# Bet v I/Major latex protein domain-containing protein (Papaver): what a helical minibinder needs

The binder covers a mixed patch of the target: the edge of a helix with an aromatic residue, a small hydrophobic residue and an acid, a stretch of neighbouring strand, and a long loop rich in charged and polar residues. The target is the Bet v I/Major latex protein domain-containing protein from Papaver, a member of the family named after the major birch pollen allergen. The binder is a 68-residue minibinder made of three helices. Both the structures and the outcomes below are computed, from a model's own judgement of the interface, and nothing here is measured.

Target sequence: MAQIHKVEGQFVAKSHADKLYNMITHGAPTLPKYVPQLVRKCQVLPEEGEIRLGSIYVWDYAVGATEGILSTVRTKNKITAVDHKNMSITYTVFEGYLTVDYPSFDINIDVTPIHGGGSDKSMVKWSFKYEKENEHVPTPTSFIKFFEAFFKELDAKMLEHES

Starting binder sequence: NEEILRIAREFAEDAQAELGDPEGPAVVYQIFTEGMLEALENGKSLEEVSREFPEAFEQKIERVRRRR

Computed backbone of the complex, before any changes:
């Protein structure tokens, strides 16, 4: 019987929650302008209309860049759950190298505002839920490191543009 | 750690030949290395890893062929 695995992480961002959420959802095609060493290309299909259930993201991103290994991979992810009011979105990976090793792979991202202290910070929580094709398939450490680097770098670049 | 890297390089080269993607070897190398290292951290011996992972790699390549 297949076992569902989960990993999760978080990042305290200095950017406002709604700006960060909008950048990673509606603004995702512009991400290569902000973090080109991590996100090489992003396309949303259909190209017009709201980001909603069933929307498809096509990503070209760098894996292993933080270890000095640069390899661009492509994935296609479908939105399978979304709540824009609460800034929560779930992607299911349905095409790309991940699908060889992980027959199911879901990515959830929640962005929530952090109030208090006179600062408009935000909390980004992200998680992967996945099945492994077999016992030799690893925890997806390279993609965990990619997510950690991505949010950190994006937050920094967004703050630079606000100045 | 040198033996794991050698095994991973050999399989990355084989994956290049099978997949035809010029960037595929790096991804295969990284994932395969991560798998072997995780197995060692979970208590498998180097002997067990060296025996089990070549067969796991062959099964992975066969799955890739069937998806094409």
């Amino acid at each position: 019987m297949a076992q569902i695995h989960k990993v999760e992480g978080q990042f305290v961002a200095k950017s406002h929650a709604d700006k960060l959420y909008n950048m990673i959802t509606h603004g995702a095609p512009t991400l290569p302008k902000y973090v080109p060493q991590l996100v090489r290309k992003c396309q949303v299909l259909p190209e017009e209309g709201e980001i909603r259930l069933g929307s498809i993201y096509v990503w070209d991103y760098a894996v292993g860049a933080t270890e000095g290994i640069l390899s661009t991979v492509r994935t296609k992810n479908k939105i399978t759950a979304v709540d824009h009011k609460n800034m929560s979105i779930t992607y299911t990976v349905f095409e790309g190298y991940l699908t060889v090793d992980y027959p199911s792979f879901d990515i959830n991202i929640d962005v929530t505002p952090i109030h208090g202290g006179g600062s408009d910070k935000s909390m980004v929580k992200w998680s992967f839920k996945y099945e492994k094709e077999n016992e030799h398939v690893p925890t997806p450490t390279s993609f965990i490191k990619f997510f950690e680097a991505f949010f950190k770098e994006l937050d920094a670049k967004m703050l630079e543009h606000e100045s | 750690n040198e033996e794991i890297l050698r095994i991973a390089r050999e399989f990355a080269e084989d994956a290049q030949a099978e997949l035809g993607d010029p960037e595929g070897p790096a991804v295969v190398y990284q994932i395969f290395t991560e798998g072997m290292l995780e197995a060692l951290e979970n208590g498998k011996s180097l002997e067990e890893v060296s025996r089990e992972f070549p067969e796991a790699f062959e099964q992975k390549i066969e799955r890739v062929r069937r998806r094409r």

On the target, the helical part of the patch includes Tyr97, Thr99, Val100 and Asp101, with Thr141 and Ser142 on another helix. Val63 and Ser71 to Val73 lie in strands, and the loop runs from Lys132 to Pro140.

Two binder helices do most of the work at the start. On helix 2, Val27 rests against target Val73, Ile31 and Glu34 against target Pro138, and Glu38 forms a salt bridge with target Lys132 as well as hydrogen bonds to target Thr139. On helix 3, Glu52, Phe53 and Ala56 meet target His136, while Lys60 and Arg63 both pair with target Asp101. Each candidate below is compared with the current lead, which is the best design up to that point.

## 1. p.Gly24Val

With p.Gly24Val, predicted binding is reduced, and the starting design stays the current lead. Gly24 sits on binder helix 2 and has no lasting contact with the target. The model does not settle on a trustworthy placement for the valine version, so no new contact can be read. Valine is larger than glycine, and the added bulk may be unwelcome in this background.

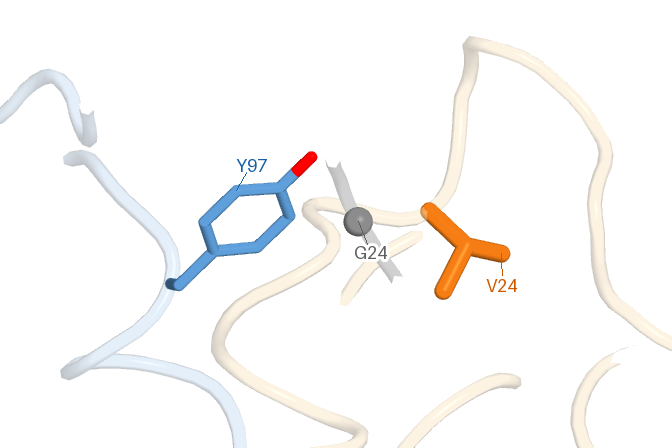
Close-up of p.Gly24Val laid onto the earlier design's pose, with target Tyr97; the old side chain is gray, the new one orange and the target's residue blue. In every panel, a dashed line is a polar contact in that particular model; the description keeps to bonds found in a majority of the models.

## 2. p.Gln30Glu + p.Ser50Lys + p.Lys60Tyr

The combination p.Gln30Glu + p.Ser50Lys + p.Lys60Tyr is predicted to be very helpful, and it becomes the current lead. On helix 2, Gln30 only grazes target Val63, Gly64 and Ser142, whereas Glu30 hydrogen-bonds to Ser142. On helix 3, Tyr60 gives up the salt bridge of Lys60 with target Asp101 but still lies against Val100 and Asp101. Residue 50 touches nothing before or after.

Elsewhere, binder Arg9 gains a salt bridge with target Glu67, and Arg63 loses one with target Glu133 but keeps its pairing with Asp101. Tyrosine's aromatic ring plausibly suits Val100 better than a lysine does, though the three changes are not separated.

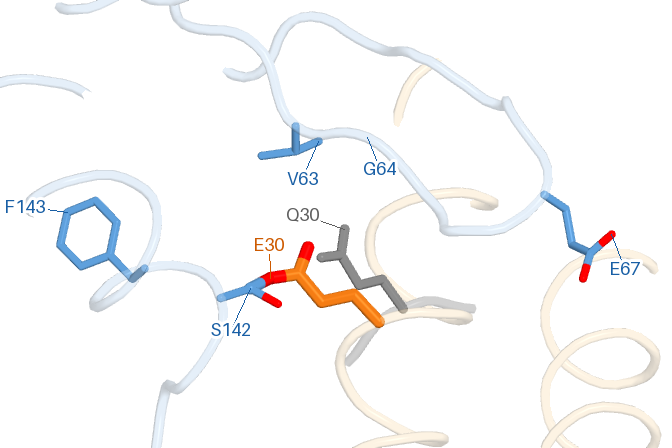
Close-up of p.Gln30Glu, with target Val63, Gly64, Glu67, Ser142 and Phe143.

## 3. p.Glu23Lys + p.Glu30Trp + p.Glu52Lys

For p.Glu23Lys + p.Glu30Trp + p.Glu52Lys, predicted binding is greatly reduced, and the current lead is kept. Before the changes, Glu23 brushes target Thr72 and Val73, Glu30 hydrogen-bonds to Ser142, and Glu52 hydrogen-bonds to His136 while sitting close to the like-charged Glu135. Afterwards the pose is too uncertain to show what replaces these contacts. Bulky, mostly nonpolar tryptophan is probably a poor substitute for an acid beside Ser142, but any of the three changes could be responsible. Swapping Glu52 for a lysine, which would remove the like charge near Glu135, does not save the candidate.

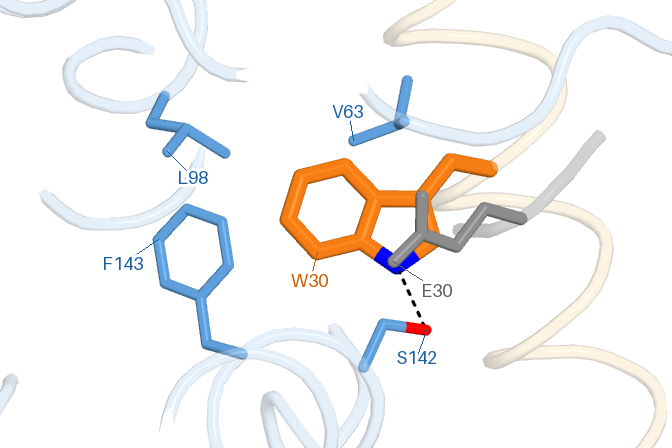
Close-up of p.Glu30Trp, with target Val63, Leu98, Ser142 and Phe143.

## 4. p.Glu23Gln + p.Glu38Pro

The pair p.Glu23Gln + p.Glu38Pro is predicted to be very harmful, so the current lead does not move. Glu23 has only a light touch on target Thr72 and Val73. Glu38 is far busier: it pairs with Lys132, lies against Pro138 and hydrogen-bonds to both the side chain and the backbone of Thr139. None of this can be placed reliably in the new model. Proline carries no charge to offer Lys132, which is a likely part of the loss, although the glutamine at 23 may also contribute.

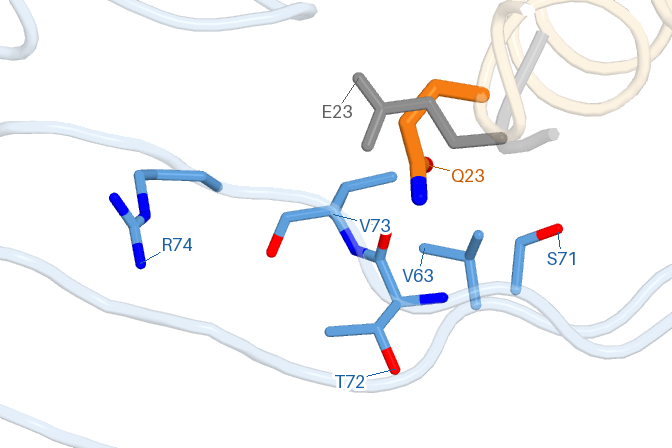
Close-up of p.Glu23Gln laid onto the earlier design's pose, with target Val63, Ser71, Thr72, Val73 and Arg74.

## 5. p.Glu23Gln + p.Tyr29Pro + p.Glu52Leu

Predicted binding falls a long way with p.Glu23Gln + p.Tyr29Pro + p.Glu52Leu, and the current lead carries on. Tyr29, on helix 2, rests on target Thr66, and Glu52 hydrogen-bonds to target His136. The model gives no dependable arrangement for the changed residues. Proline fits poorly inside a helix, so a disturbed helix 2 is a reasonable inference, but the effects of the three changes cannot be told apart.

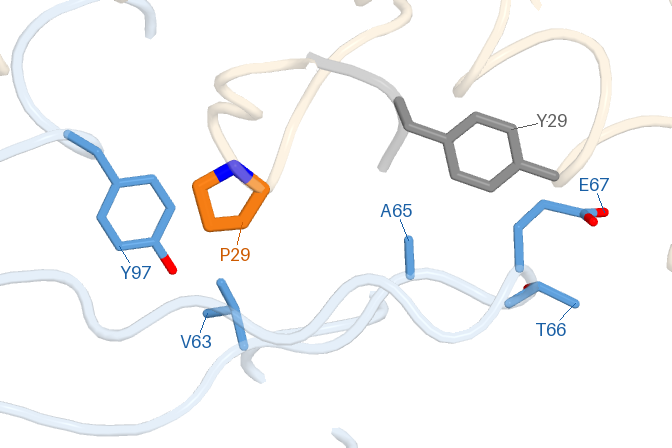
Close-up of p.Tyr29Pro laid onto the earlier design's pose, with target Val63, Ala65, Thr66, Glu67 and Tyr97.

## 6. p.Glu52Pro + p.Tyr60Pro

Together, p.Glu52Pro + p.Tyr60Pro are predicted to be very harmful; the current lead stands. Both residues are on helix 3, where Glu52 meets target His136 and Tyr60 covers Val100 and Asp101. Neither contact can be traced with any certainty after the changes. Two prolines within one helix probably disrupt it, which would affect the whole row of contacts and not just these two.

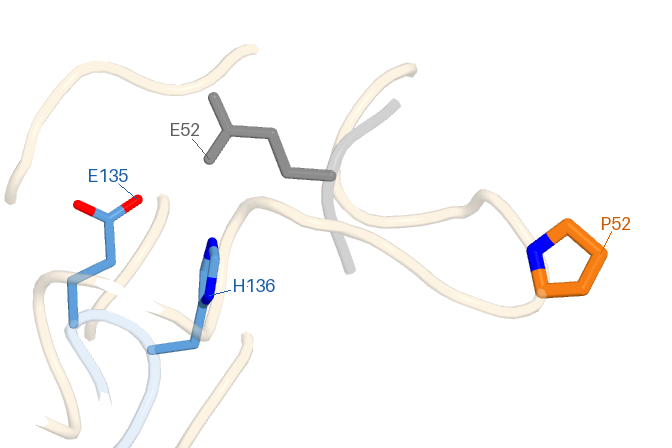
Close-up of p.Glu52Pro laid onto the earlier design's pose, with target Glu135 and His136.

## 7. p.Arg9Lys + p.Glu30Ala + p.Phe53His

The candidate p.Arg9Lys + p.Glu30Ala + p.Phe53His shows a large predicted drop in binding and is not carried forward. In the current lead, Arg9 on helix 1 pairs with target Glu67, Glu30 hydrogen-bonds to Ser142, and Phe53 lies on His136. The new pose is not firm enough to say which of these survive. Alanine's small nonpolar side chain cannot replace the hydrogen bond of Glu30, a possible contributor. Lysine keeps the positive charge at position 9, yet that is not enough here.

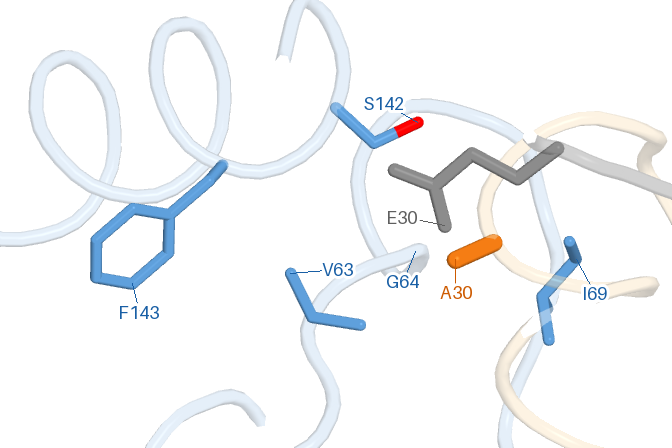
Close-up of p.Glu30Ala, with target Val63, Gly64, Ile69, Ser142 and Phe143.

## 8. p.Glu23Leu + p.Glu38Tyr

With p.Glu23Leu + p.Glu38Tyr, predicted binding is again far lower, and the current lead is unchanged. Glu23 is a minor contact near target Thr72 and Val73, while Glu38 holds Lys132 and Thr139. The model cannot say where leucine and tyrosine end up. Tyrosine brings an aromatic ring to Pro138 but no negative charge for Lys132, and that missing charge is the likelier problem at position 38. The share due to Leu23 is unknown.

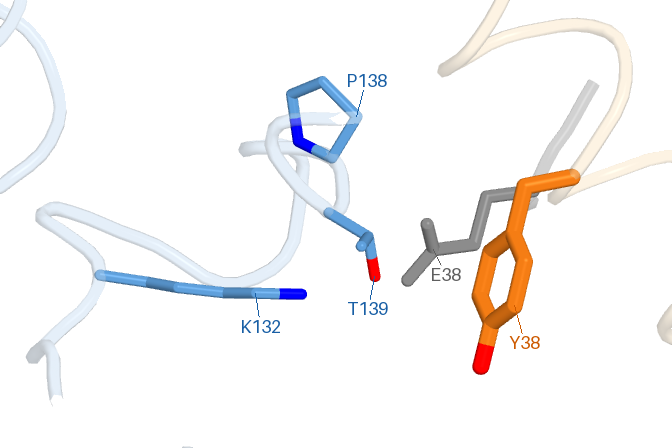
Close-up of p.Glu38Tyr, with target Lys132, Pro138 and Thr139.

## 9. p.Glu38Lys

On its own, p.Glu38Lys is predicted to be very harmful, and the current lead remains. Because this is a single change, the loss belongs to position 38. Glu38 pairs with target Lys132 and hydrogen-bonds to Thr139; for Lys38 no pose can be trusted. The simplest inference is charge: a lysine here would face another lysine, turning attraction into repulsion.

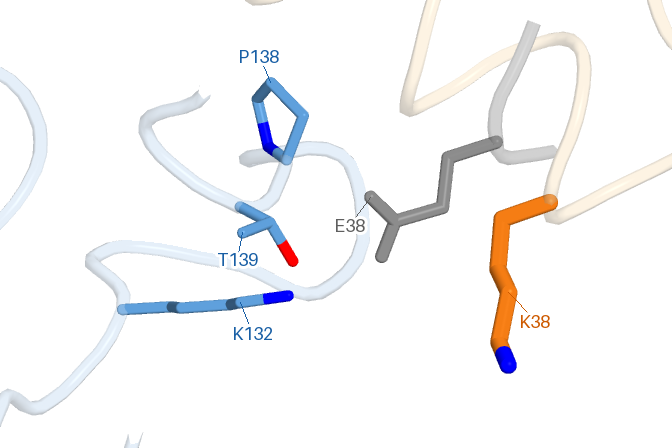
Close-up of p.Glu38Lys, with target Lys132, Pro138 and Thr139.

## 10. p.Glu34Asp + p.Glu38Ala

The pair p.Glu34Asp + p.Glu38Ala brings a large predicted loss, leaving the current lead in place. Glu34 lies against target Pro138 and Thr141 and hydrogen-bonds to the side chain and backbone of Ser142. One helical turn further on, Glu38 engages Lys132 and Thr139. Both sets of contacts are left unresolved in the new model. Aspartate keeps the charge but is shorter, so it may not reach as well; removing the charge at 38 could equally account for the result.

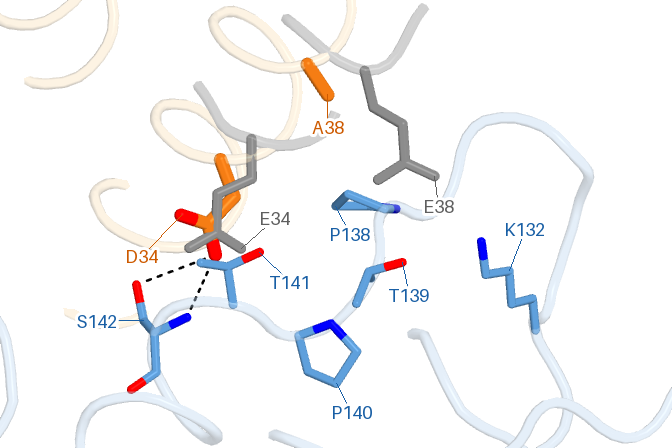
Close-up of p.Glu34Asp and p.Glu38Ala, with target Lys132, Pro138, Thr139, Pro140, Thr141 and Ser142.

## 11. p.Phe53Trp + p.Arg63His + p.Arg67Met

Predicted binding is greatly reduced by p.Phe53Trp + p.Arg63His + p.Arg67Met, which is set aside. All three residues are on helix 3. Phe53 covers target His136, Arg63 pairs with Asp101 and hydrogen-bonds to the backbone of Val100, and Arg67 hydrogen-bonds to the backbone of Thr99. The changed side chains have no reliable positions. Losing arginine's firm positive charge opposite Asp101 is a plausible cause, but the set does not isolate it.

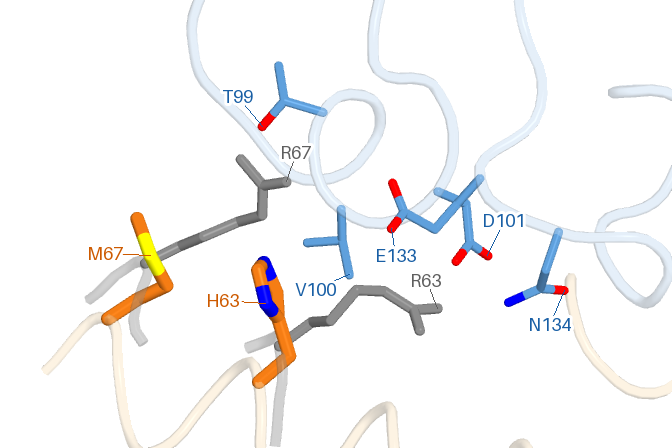
Close-up of p.Arg63His and p.Arg67Met laid onto the earlier design's pose, with target Thr99, Val100, Asp101, Glu133 and Asn134.

## 12. p.Glu34Leu + p.Glu52Leu + p.Tyr60Leu

Changing three residues to leucine, p.Glu34Leu + p.Glu52Leu + p.Tyr60Leu, is predicted to be very harmful, and the current lead holds. Glu34 hydrogen-bonds to target Ser142, Glu52 to His136, and Tyr60 lies against Val100 and Asp101. No believable pose shows what the leucines do instead. Leucine's side chain cannot form hydrogen bonds, so the polar partners Ser142 and His136 would probably go unsatisfied. Which change costs most stays open.

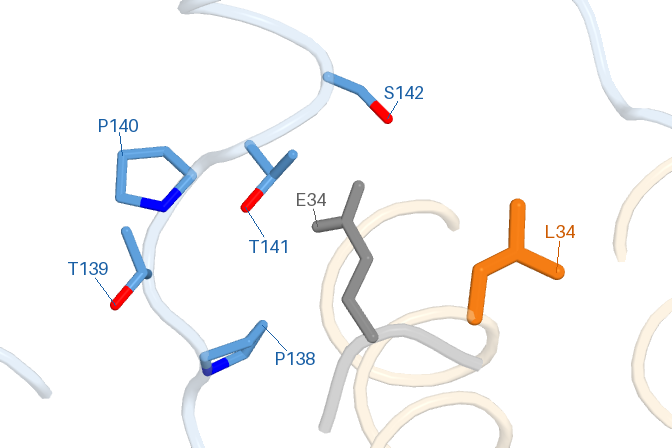
Close-up of p.Glu34Leu laid onto the earlier design's pose, with target Pro138, Thr139, Pro140, Thr141 and Ser142.

## 13. p.Arg9Pro + p.Ala56Leu

The pair p.Arg9Pro + p.Ala56Leu lowers predicted binding by a wide margin and is not adopted. Arg9 pairs with target Glu67, while the small Ala56 on helix 3 sits directly against His136. The resulting pose is too doubtful to interpret. Leucine is considerably larger than alanine and may not fit where the helix runs close to His136, though the change at Arg9 could matter just as much.

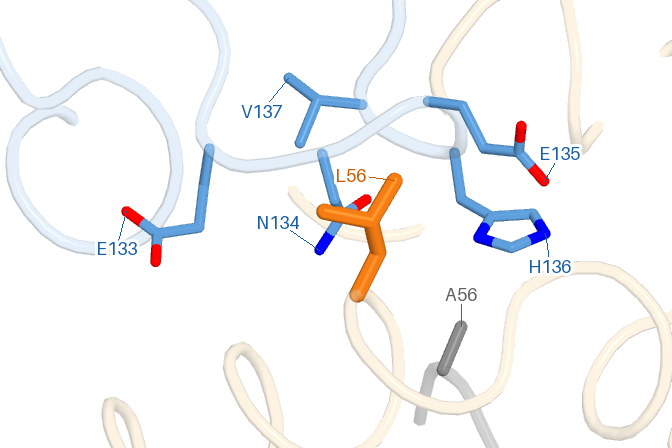
Close-up of p.Ala56Leu laid onto the earlier design's pose, with target Glu133, Asn134, Glu135, His136 and Val137.

## 14. p.Phe57Leu

The single change p.Phe57Leu is predicted to be helpful, and it becomes the current lead. Residue 57 is on helix 3 but has no steady contact with the target, either as phenylalanine or as leucine. The contacts therefore do not explain the gain. An effect inside the binder is possible, since leucine is smaller and still nonpolar.

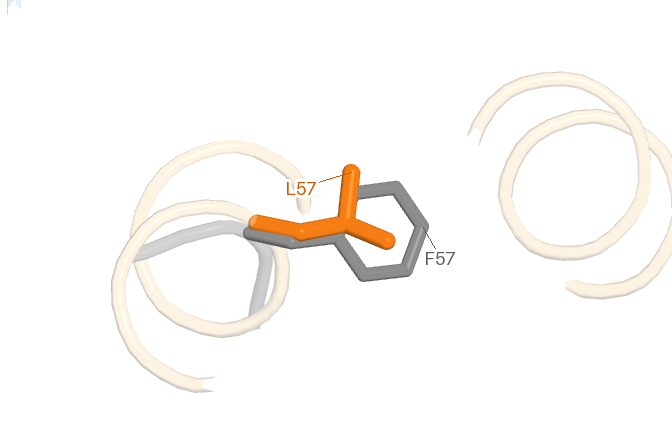
Close-up of p.Phe57Leu; no target residue is close enough to be drawn.

## 15. p.Glu55Lys

Predicted binding is essentially unchanged with p.Glu55Lys, so the current lead is retained without it. Residue 55 is on helix 3 and stays clear of the target before and after, which fits a harmless reversal of charge. The one recorded shift is nearby: the side chain of Arg67 hydrogen-bonds to the backbone of target Thr99 instead of that of Gly96.

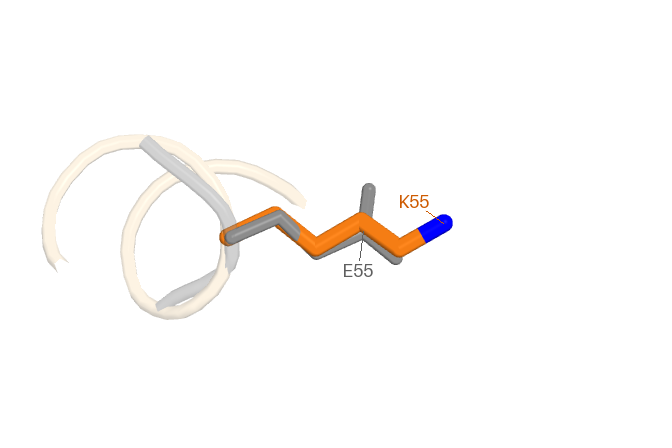
Close-up of p.Glu55Lys; no target residue is close enough to be drawn.

## 16. p.Leu5Arg + p.Gly24Val

The pair p.Leu5Arg + p.Gly24Val is predicted to improve binding, and it becomes the current lead. Residue 5, on helix 1, touches nothing on the target in either form. Val24 now rests against target Tyr97, where Gly24 makes no steady contact. Arg67 also settles against Thr99 while losing its hydrogen bond to the backbone of Gly96. Valine offers Tyr97 a nonpolar surface that glycine lacks, a likely benefit. Yet the same valine alone is predicted to be harmful in the starting design, so its value may depend on the background or on Arg5.

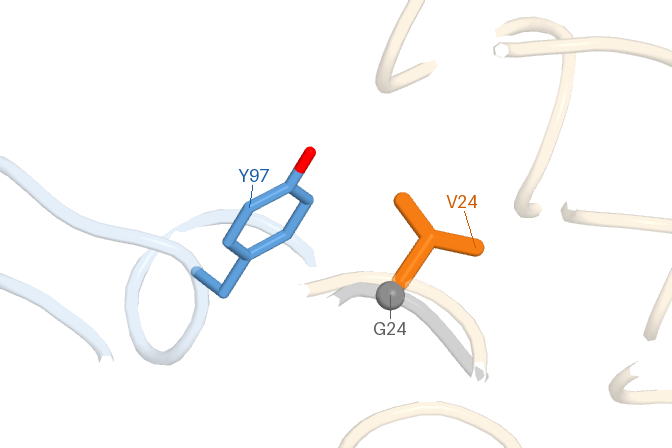
Close-up of p.Gly24Val, with target Tyr97.

## 17. p.Glu38Ala

Alone, p.Glu38Ala is predicted to be very harmful, and the current lead is not replaced. Glu38 still pairs with target Lys132, touches Pro138 and hydrogen-bonds to Thr139; with alanine the model finds no dependable pose. Alanine introduces neither bulk nor an opposing charge, so the loss most likely reflects the missing acid itself.

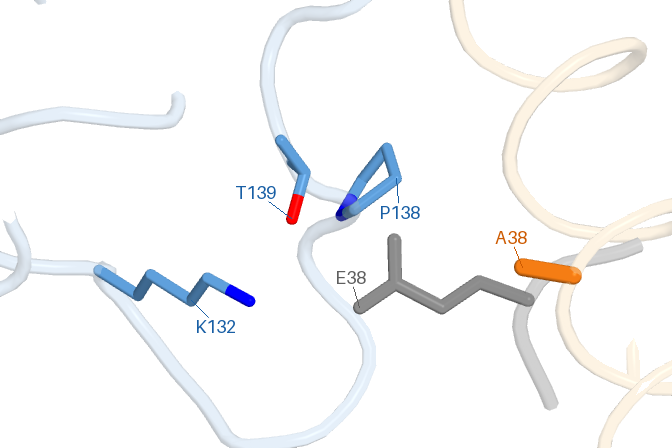
Close-up of p.Glu38Ala, with target Lys132, Pro138 and Thr139.

## The final design

The best design overall is the one from candidate 16. It carries p.Leu5Arg, p.Gly24Val, p.Gln30Glu, p.Ser50Lys, p.Phe57Leu and p.Lys60Tyr, and its predicted binding is far better than that of the starting design.

Final binder sequence: NEEIRRIAREFAEDAQAELGDPEVPAVVYEIFTEGMLEALENGKSLEEVKREFPEALEQYIERVRRRR

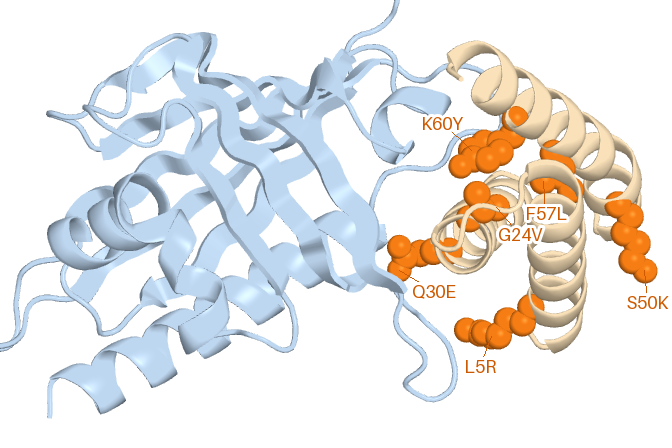
The whole final complex, with the target in pale blue, the binder in pale orange and the side chains that differ from the start as orange spheres.

## What this target wants from a binder

The predictions favor an acid at binder position 38 above all. Proline, tyrosine, lysine and alanine all fail there, and lysine and alanine do so as single changes. A glutamate that can meet Lys132 and Thr139 is the clearest requirement.

Glu34, facing Ser142 and Pro138, and Glu52, facing His136, also look worth keeping, but they are only ever changed in company. The same doubt covers Glu23 and Glu30. Glu30 arrives with a large predicted gain, yet in the final model it merely touches Ser142, so its hydrogen bond is not a fixed feature.

Around Tyr97 and Val100, nonpolar and aromatic side chains are favored: Val24 and Val27 against Tyr97, and Tyr60 over Val100. Arg63 supplies the positive charge for Asp101. Near His136, the models favor keeping Phe53 and the small Ala56, again without isolated proof.

What to avoid is prolines within the helices, loss of the acid opposite Lys132, and wholesale replacement of polar contacts with leucine. Positions that face away from the target are more forgiving: residue 55 tolerates a reversed charge, and residue 57 gains from leucine for reasons the contacts do not show.